A nanobody against 8-oxo-dGTP diphosphatase, side chain by side chain

An aspartate on a helix of 8-oxo-dGTP diphosphatase from Actinomycetes offered a negative charge to any approaching binder. It shared the site with glutamates, lysines and hydrophobic side chains, a mixed surface for a nanobody to match. All structures and binding changes described here were predicted by a computational model, not observed in an experiment.

Target sequence: MYRWHAPPPRLDIRRLRPRATRVWEAPLVSPIKQFEVVGAVIVADGLVLCAQRGPMGSLAGMWEFPGGKIEPGETPRAALEREISEELRCVVSVRDQVATTRHEYPFGIVTLTTFYCDLLDGTPTLTEHAEVRWLPPGELRGLDWAPADIPAVEKISADLVA

Starting nanobody: EVQLQESGGGLVQAGGSLRLSCAASGRTFSIDVMGWFRQAPGKEREFVAEIEESDGSTYYADSVKGRFTISRDNAKNTVYLQMNSLKPEDTAVYYCAALARFGRLKEYWGQGTQVTVSS

Modelled complex:
């Protein structure tokens, strides 16, 4: 569930009943824009990489799985490999899907799909995030996760805390 | 990070025109979409116009089509909102917004600029 962090008050409580809650009247007569976003659940030595959003912009200071938008012509795998190289300067191999979460932005609907990833080369280096942290799966819930990432955190806990 | 600064607001008579500017700084190469929103007192924020960085495509709310034009200066990371044929109903704080694609999608917002249309 995504909230506006700009000064004016937010829309009413998230009413998901009709998918078109009033986030937008639609910028055109056509459907609301949709974005496909991927996120990497990077696992190394039994630990999960967690990234903290910077101090500016939406959801400042909250935690997320690193990733970004799939560009035209990209596969989800290619998009994740590119995003992780750009953001963290390391190389990953994309594995099984973790979760898919729909989230509403003022510019459109974002569908976040997360995948397990292996770290193949490099050490995560901060470029945009305020912090990265390697945590055991059982400790993930202790972080203040962005709402869109919470379903993935729950799935990871079910998958890996046994 | 991306920072946005609006300018150009003010008082104008009905039927008049204003041009708003929004200058972006910081990691501006990551911006996918820039746009304008507005909020009148006691009302919810509403979409006004947007422009996509990739191909310059523009989109407008029905209430402003034909009167407002969003444009950008590619060299300066600045978008403009030309507002013509202004009506008292256009009175609001106008906010510049950007959707950046570097990493996970992030919304950035300016501080807002007041536009007041008097009759």
């Amino acid at each position: 569930m995504y909230r506006w962090h700009a000064p004016p008050p937010r829309l009413d409580i998230r009413r998901l009943r009709p998918r078109a809650t009033r986030v937008w009247e639609a910028p055109l007569v056509s459907p609301i824009k949709q974005f496909e976003v991927v996120g990497a659940v990077i696992v190394a030595d039994g630990l999960v990489l967690c990234a903290q959003r910077g101090p500016m912009g939406s959801l400042a200071g909250m935690w997320e799985f690193p990733g970004g938008k799939i560009e035209p012509g990209e596969t989800p795998r290619a998009a994740l490999e590119r995003e992780i190289s750009e953001e963290l300067r390391c190389v990953v191999s994309v594995r099984d899907q973790v979760a898919t979460t729909r989230h509403e932005y003022p510019f459109g609907i974002v569908t976040l799909t997360t995948f397990y990833c292996d770290l193949l080369d490099g050490t995560p280096t901060l470029t945009e995030h305020a912090e990265v942290r390697w945590l055991p799966p059982g400790e993930l819930r202790g972080l203040d996760w962005a709402p869109a990432d919470i379903p993935a955190v729950e799935k990871i806990s079910a998958d890996l805390v046994a | 990070e991306v920072q946005l600064q609006e300018s150009g607001g003010g008082l104008v008579q009905a039927g008049g025109s204003l041009r708003l500017s929004c200058a972006a700084s910081g990691r501006t190469f990551s911006i996918d979409v820039m746009g304008w929103f507005r909020q009148a007192p006691g009302k919810e924020r509403e979409f006004v116009a947007e422009i996509e960085e990739s191909d310059g495509s523009t989109y407008y709310a029905d209430s402003v089509k034909g009167r407002f034009t969003i444009s950008r200066d590619n060299a300066k990371n600045t978008v403009y909102l030309q507002m013509n044929s202004l009506k008292p109903e256009d009175t609001a704080v106008y906010y510049c917004a950007a959707l950046a694609r570097f990493g996970r999608l992030k919304e950035y917002w300016g501080q807002g600029t007041q536009v007041t249309v008097s009759s």

Numbering ran sequentially along each chain, without an antibody scheme. In the nanobody's third binding loop, CDR3, Arg104 formed a salt bridge with that aspartate, target Asp149, while Leu99 and Leu105 rested against target Phe35. Each candidate was built on and compared with the template, meaning the best design so far.

The first candidate, R101Y with K106Y, ranked far worse. In CDR3, Arg101 had formed a salt bridge with target Glu71, and Lys106 had leaned on target Arg53. Tyrosine could not supply that bridge, but no reliable binding arrangement emerged to identify the cause.

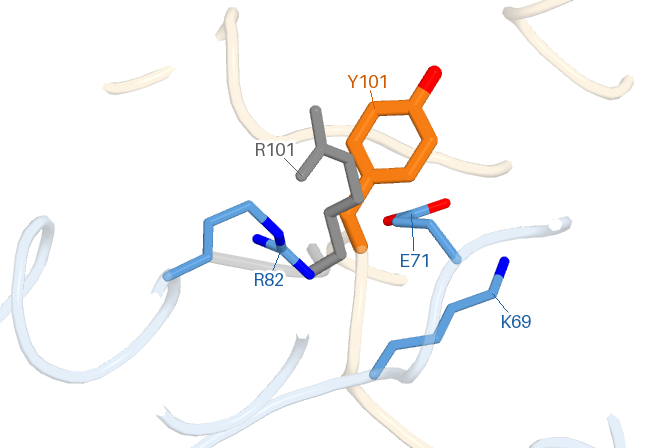
R101Y laid onto the earlier pose near target Lys69, Glu71 and Arg82, with the old side chain gray, the new one orange and target residues blue. Each close-up shows one of several predicted models, with close polar atoms joined by dashes; the description keeps to bonds found in a majority of the models.

R104W with Y108F was predicted to destabilize the complex severely. Besides bridging to target Asp149, Arg104 had lain against target Glu64, Gly67 and Leu112 and hydrogen-bonded to the Phe65 backbone. Nanobody Tyr108 had covered target Met56 and Gly57. The new contacts were uncertain, but a bulky, neutral tryptophan seemed a poor match for an acidic pocket.

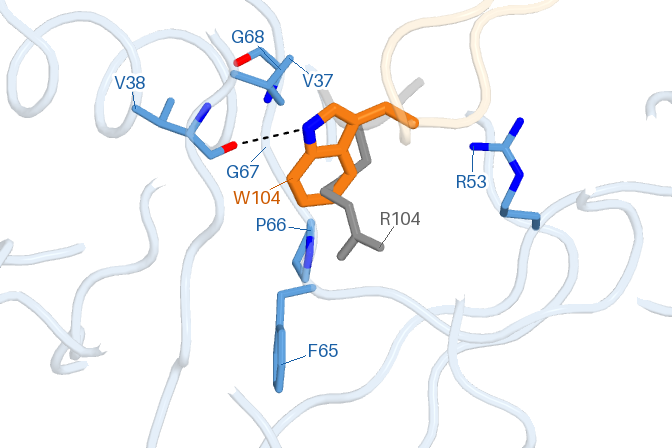
R104W near target Val37, Arg53, Phe65 and Gly67.

G103L with R104Q underperformed badly in silico and could not be placed with confidence. Glutamine could still donate hydrogen bonds but lacked arginine's charge and reach. Leucine added bulk where the nanobody's Gly103 backbone had bonded to target Glu87, so either substitution could have hurt.

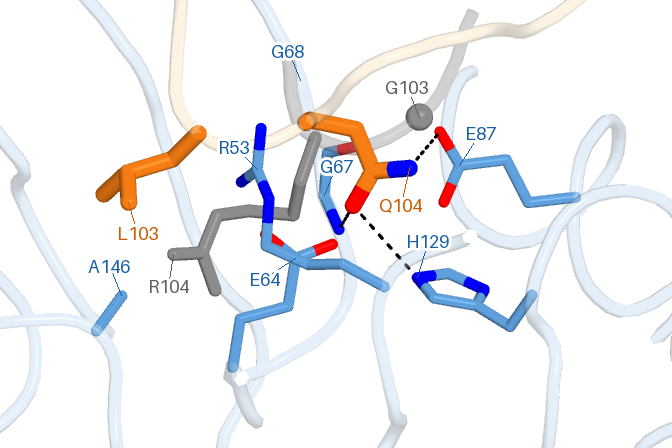
G103L and R104Q near target Arg53, Glu64 and Glu87.

Pairing A98I with R104F gave much weaker predicted binding and no dependable pose. Ala98, at the base of CDR3, had only grazed target Phe107. Phenylalanine at nanobody position 104 could reproduce none of arginine's polar side-chain interactions, plausibly the greater loss.

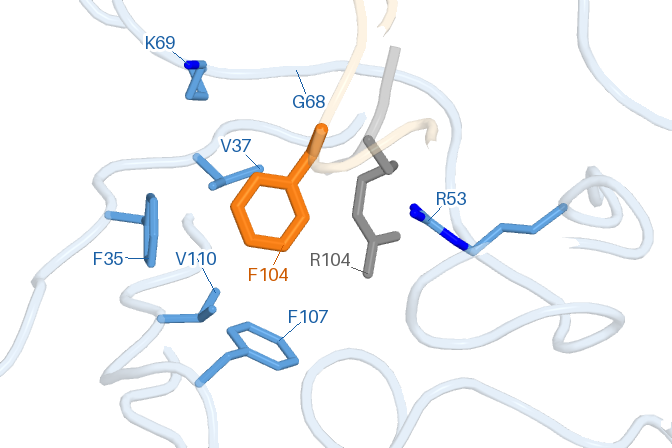
R104F near target Phe35, Val37 and Arg53.

K106L with E107D ranked worse. In a shifted pose, nanobody Leu106 scarcely reached target Arg53. Nanobody Asp107 still hydrogen-bonded to target Ser58 but lay against Gly57, whereas the longer glutamate had touched Pro106. The nanobody's Glu1 also lost its backbone bond to target Glu128. Neither substitution could be blamed alone.

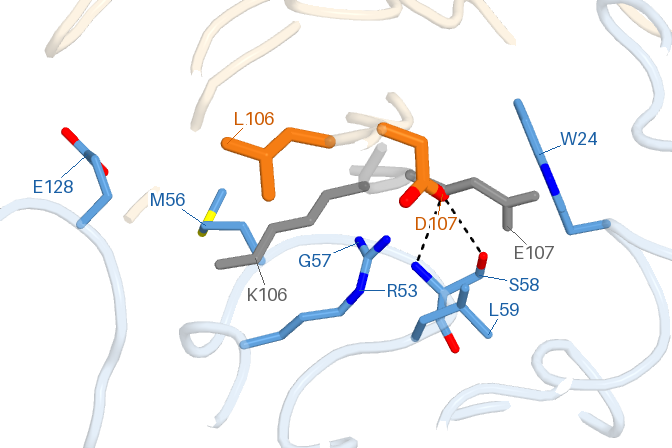
K106L and E107D near target Arg53, Gly57 and Ser58.

R27I with G103L was predicted to bind far more weakly, with its placement unresolved. Isoleucine removed a CDR1 salt bridge to target Glu128. Both candidates carrying Leu103 had now fared badly, hinting that CDR3 needed glycine's small size or flexibility there.

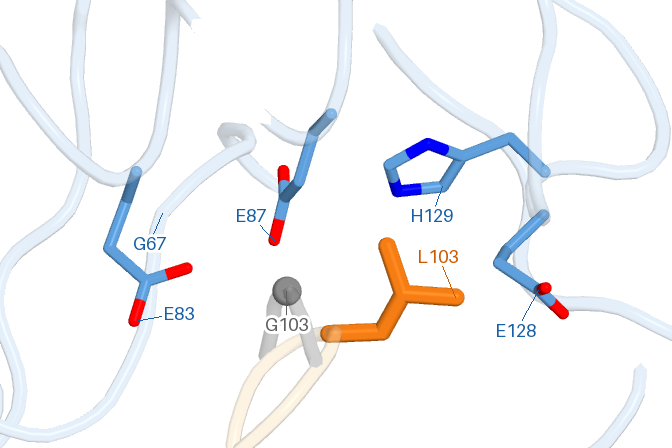
G103L near target Glu83, Glu87 and Glu128.

L99I with R104Y ranked far below the template. Nanobody Leu99 had contacted target Phe35 and Phe107, and isoleucine moved its branch point, while tyrosine removed the charge facing target Asp149. Without a trustworthy structure, both remained possible explanations.

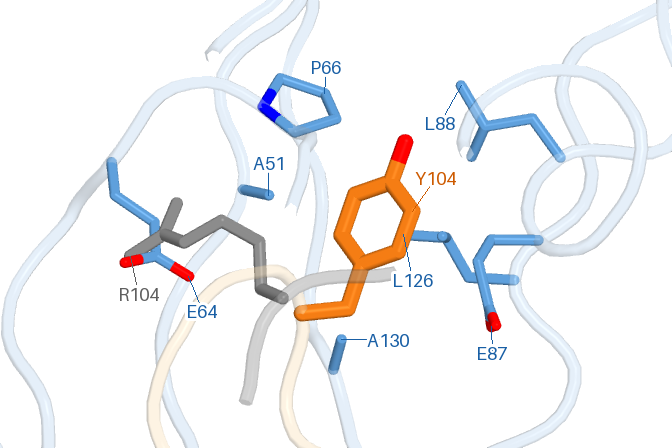
R104Y near target Glu64, Pro66 and Glu87.

E52T with R104K also underperformed heavily in silico, leaving no clear pose. Lysine kept the positive charge but lacked arginine's broad, hydrogen-bonding guanidinium group. Charge alone may have been insufficient, although threonine also removed a CDR2 salt bridge to target Lys33.

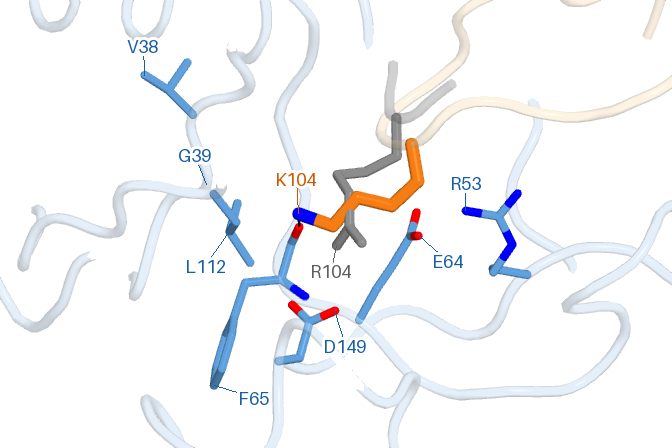
R104K near target Glu64, Phe65 and Asp149.

A98F with Y108H was predicted to destabilize the complex. Phenylalanine might have crowded the base of CDR3, and histidine offered a smaller, more polar ring to target Met56 and Gly57. The geometry was too uncertain to tell.

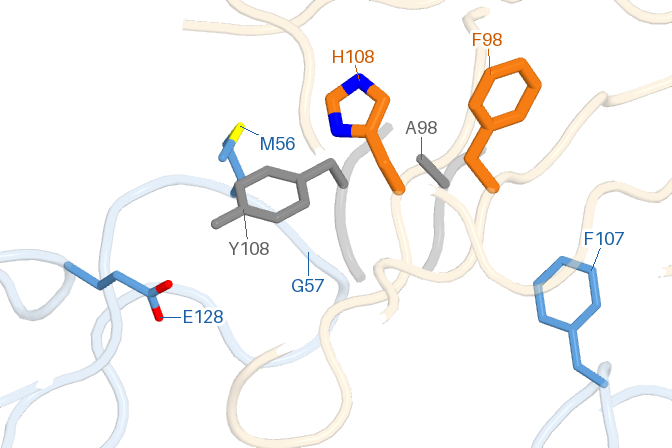
A98F and Y108H near target Met56, Gly57 and Phe107.

On its own, L99A ranked worse. The nanobody adopted a different pose, with Ala99 against target Met56. A methyl group was probably too small to replace leucine's hydrophobic contact with target Phe35 and Phe107.

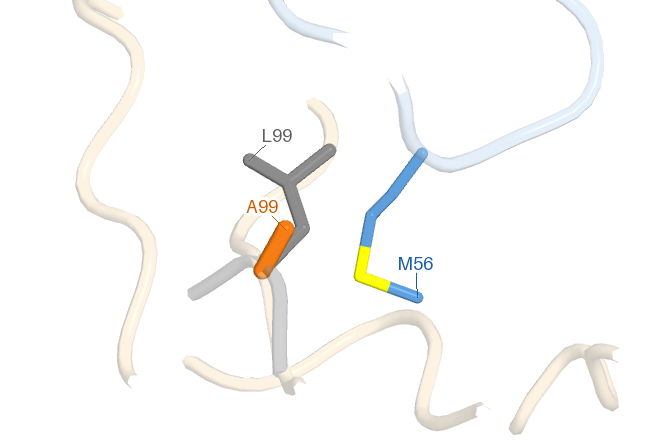
L99A near target Met56, with the old binder laid onto the new pose.

Y59M left predicted binding about unchanged. In CDR2, Tyr59 had only brushed target Lys33, and methionine found no lasting contact as the pose shifted. The position apparently contributed little in this arrangement, and the starting design remained the template.

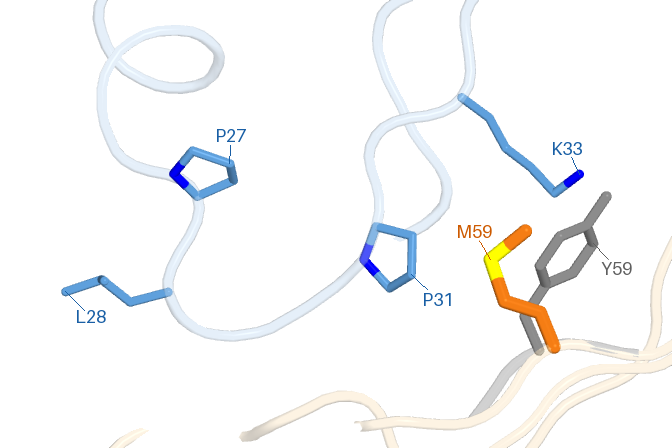
Y59M near target Pro27, Pro31 and Lys33.

F102W with R104A was predicted to bind much more weakly and yielded no reliable arrangement. Nanobody Phe102 had rested on target Glu86, Glu87 and Glu128. Enlarging that ring may have mattered, and alanine presumably left the arginine's pocket unfilled.

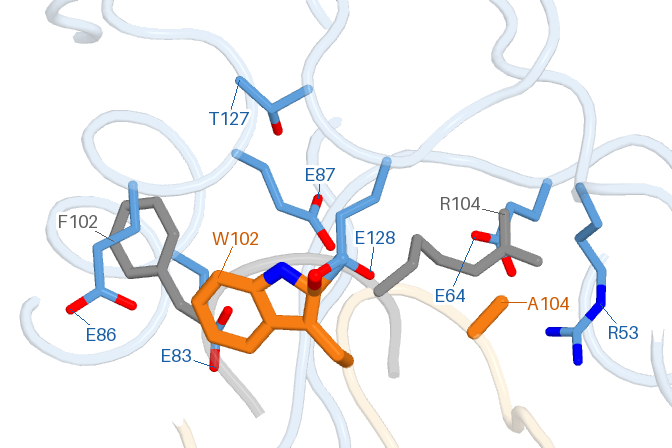
F102W and R104A near target Glu64, Glu87 and Glu128.

L105I with E107D outperformed the template in silico. Nanobody Ile105 kept its contact with target Phe35 and its backbone bond to Arg53, while trading Val37 for Val110. Nanobody Asp107 held target Ser58 through both backbone and side chain, perhaps because the shorter acid suited that loop. E107D had also appeared in a losing pair, however, so the credit could not be assigned. Both substitutions were carried forward.

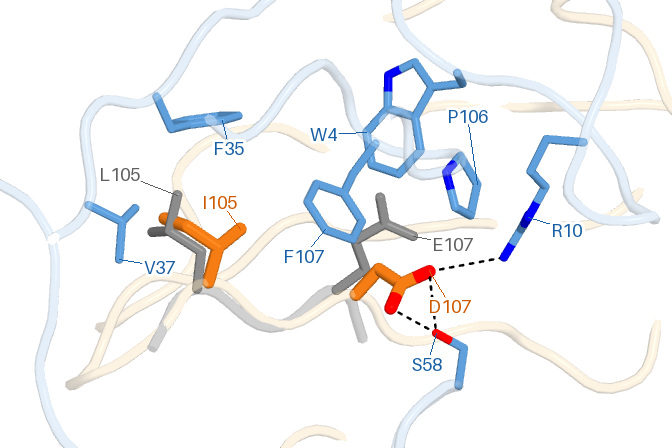
L105I and E107D near target Phe35, Val37 and Ser58.

R101W with F102R ranked about level with the new template and was not kept. Nanobody Trp101 gave up the salt bridge to target Glu71 and lay against Phe35 and Lys69. Nanobody Arg102 hardly reached target Glu128, where phenylalanine had rested, and Lys106 replaced Arg27 as that glutamate's salt-bridge partner. Gains and losses may have cancelled.

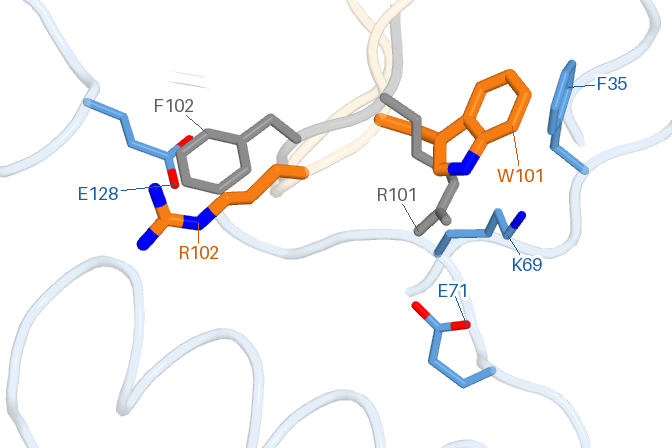
R101W and F102R near target Phe35, Lys69, Glu71 and Glu128.

G35R with K106S was predicted to stabilize the complex. Where glycine had made no steady contact, Arg35 in CDR1 reached target Trp24 and Pro27 and hydrogen-bonded to the Glu25 backbone. Nanobody Ser106, like the template's lysine, only skimmed target Arg53. The pose shifted, and nanobody Asp32 gained a salt bridge to target Lys69. The added contacts may have helped, but the substitutions were not tested separately, and both entered the template.

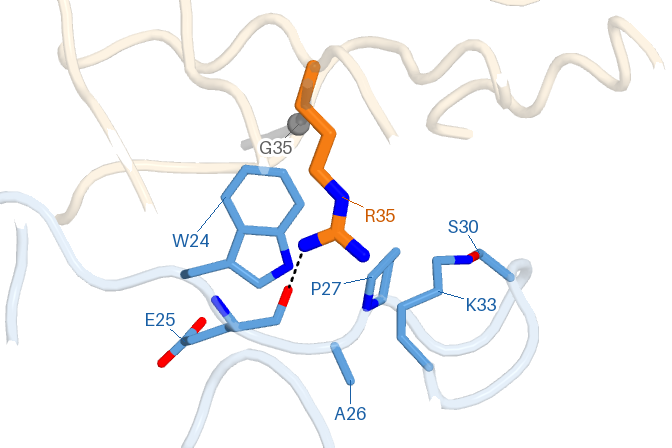
G35R near target Trp24, Glu25 and Pro27.

R101W, this time alone, was predicted to bind more tightly and was kept. Arginine had paired with target Glu71 but sat close to the like-charged Lys69. Tryptophan spread across target Phe35, Val37, Gly68 and Lys69, suggesting that broader packing and less repulsion outweighed the lost bridge. Its earlier neutral showing could have reflected either the accompanying F102R or the different template.

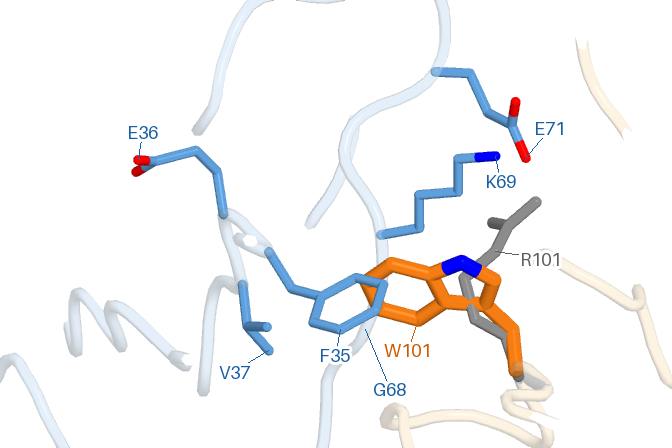
R101W near target Phe35, Val37, Gly68 and Lys69.

R35F with R104V ranked far worse. Nanobody Arg35 had only marginal contacts by then, and its replacement touched target Arg17 in a shifted pose. Nanobody Val104 lay against target Arg53 and Glu64 but lost the salt bridges to Glu64 and Asp149 and the bond to Phe65. Those unpartnered acids were the likelier cause.

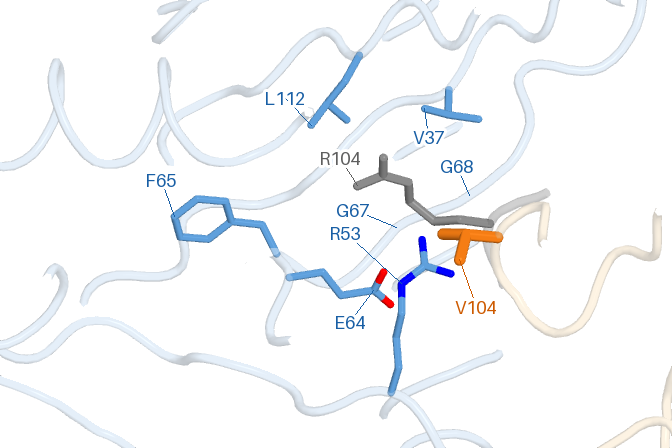
R104V near target Arg53, Glu64, Phe65 and Leu112.

R104Y with I105A was predicted to destabilize the complex greatly. No credible pose was available to explain it, but tyrosine again removed the pocket's charged partner, and alanine shortened a side chain that had rested on target Phe35.

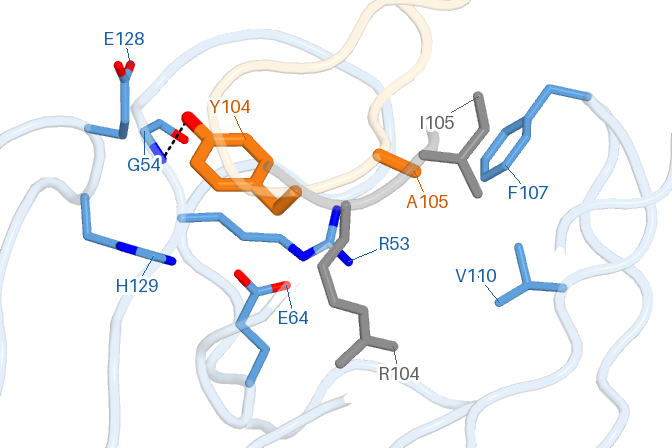
R104Y and I105A near target Arg53, Glu64 and Val110.

The best design overall carried G35R, R101W, L105I, K106S and E107D. It ranked far better than the starting nanobody, and its interface was predicted with confidence.

Final nanobody: EVQLQESGGGLVQAGGSLRLSCAASGRTFSIDVMRWFRQAPGKEREFVAEIEESDGSTYYADSVKGRFTISRDNAKNTVYLQMNSLKPEDTAVYYCAALAWFGRISDYWGQGTQVTVSS

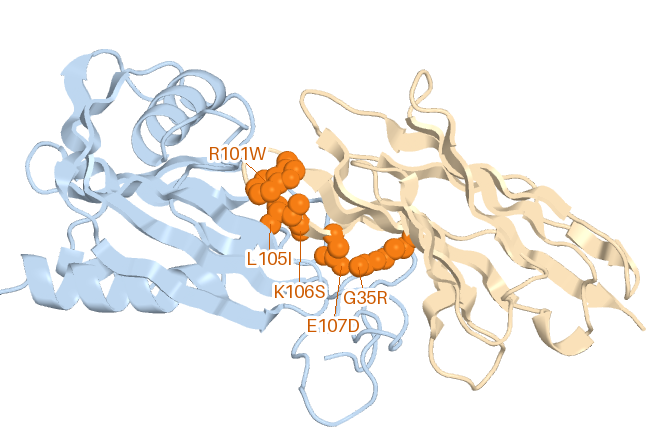
The final complex, with the target pale blue, the binder pale orange and side chains that differ from the start as orange spheres.

Above all, the predictions favored arginine at nanobody position 104, pairing with target Glu64 and Asp149 and bonding to the Phe65 backbone. Every candidate that replaced it, even with lysine, ranked far worse, although each carried a second substitution. They also favored a hydrophobic cluster around target Phe35, built from nanobody Leu99, Trp101 and Ile105, with single substitutions supporting the first two.

At the edges, the preferred design placed the acids Asp32 and Glu52 by target Lys33, the hydrogen-bonding Asp107 by target Ser58, and the rings of Phe102 and Tyr108 on target Glu128 and Met56, respectively. Nanobody Arg35 and Ser106 helped as a pair, for reasons the final contacts did not explain. The predictions argued against shrinking Leu99 or replacing Arg104 and, less certainly, against adding bulk at nanobody Ala98 or Gly103.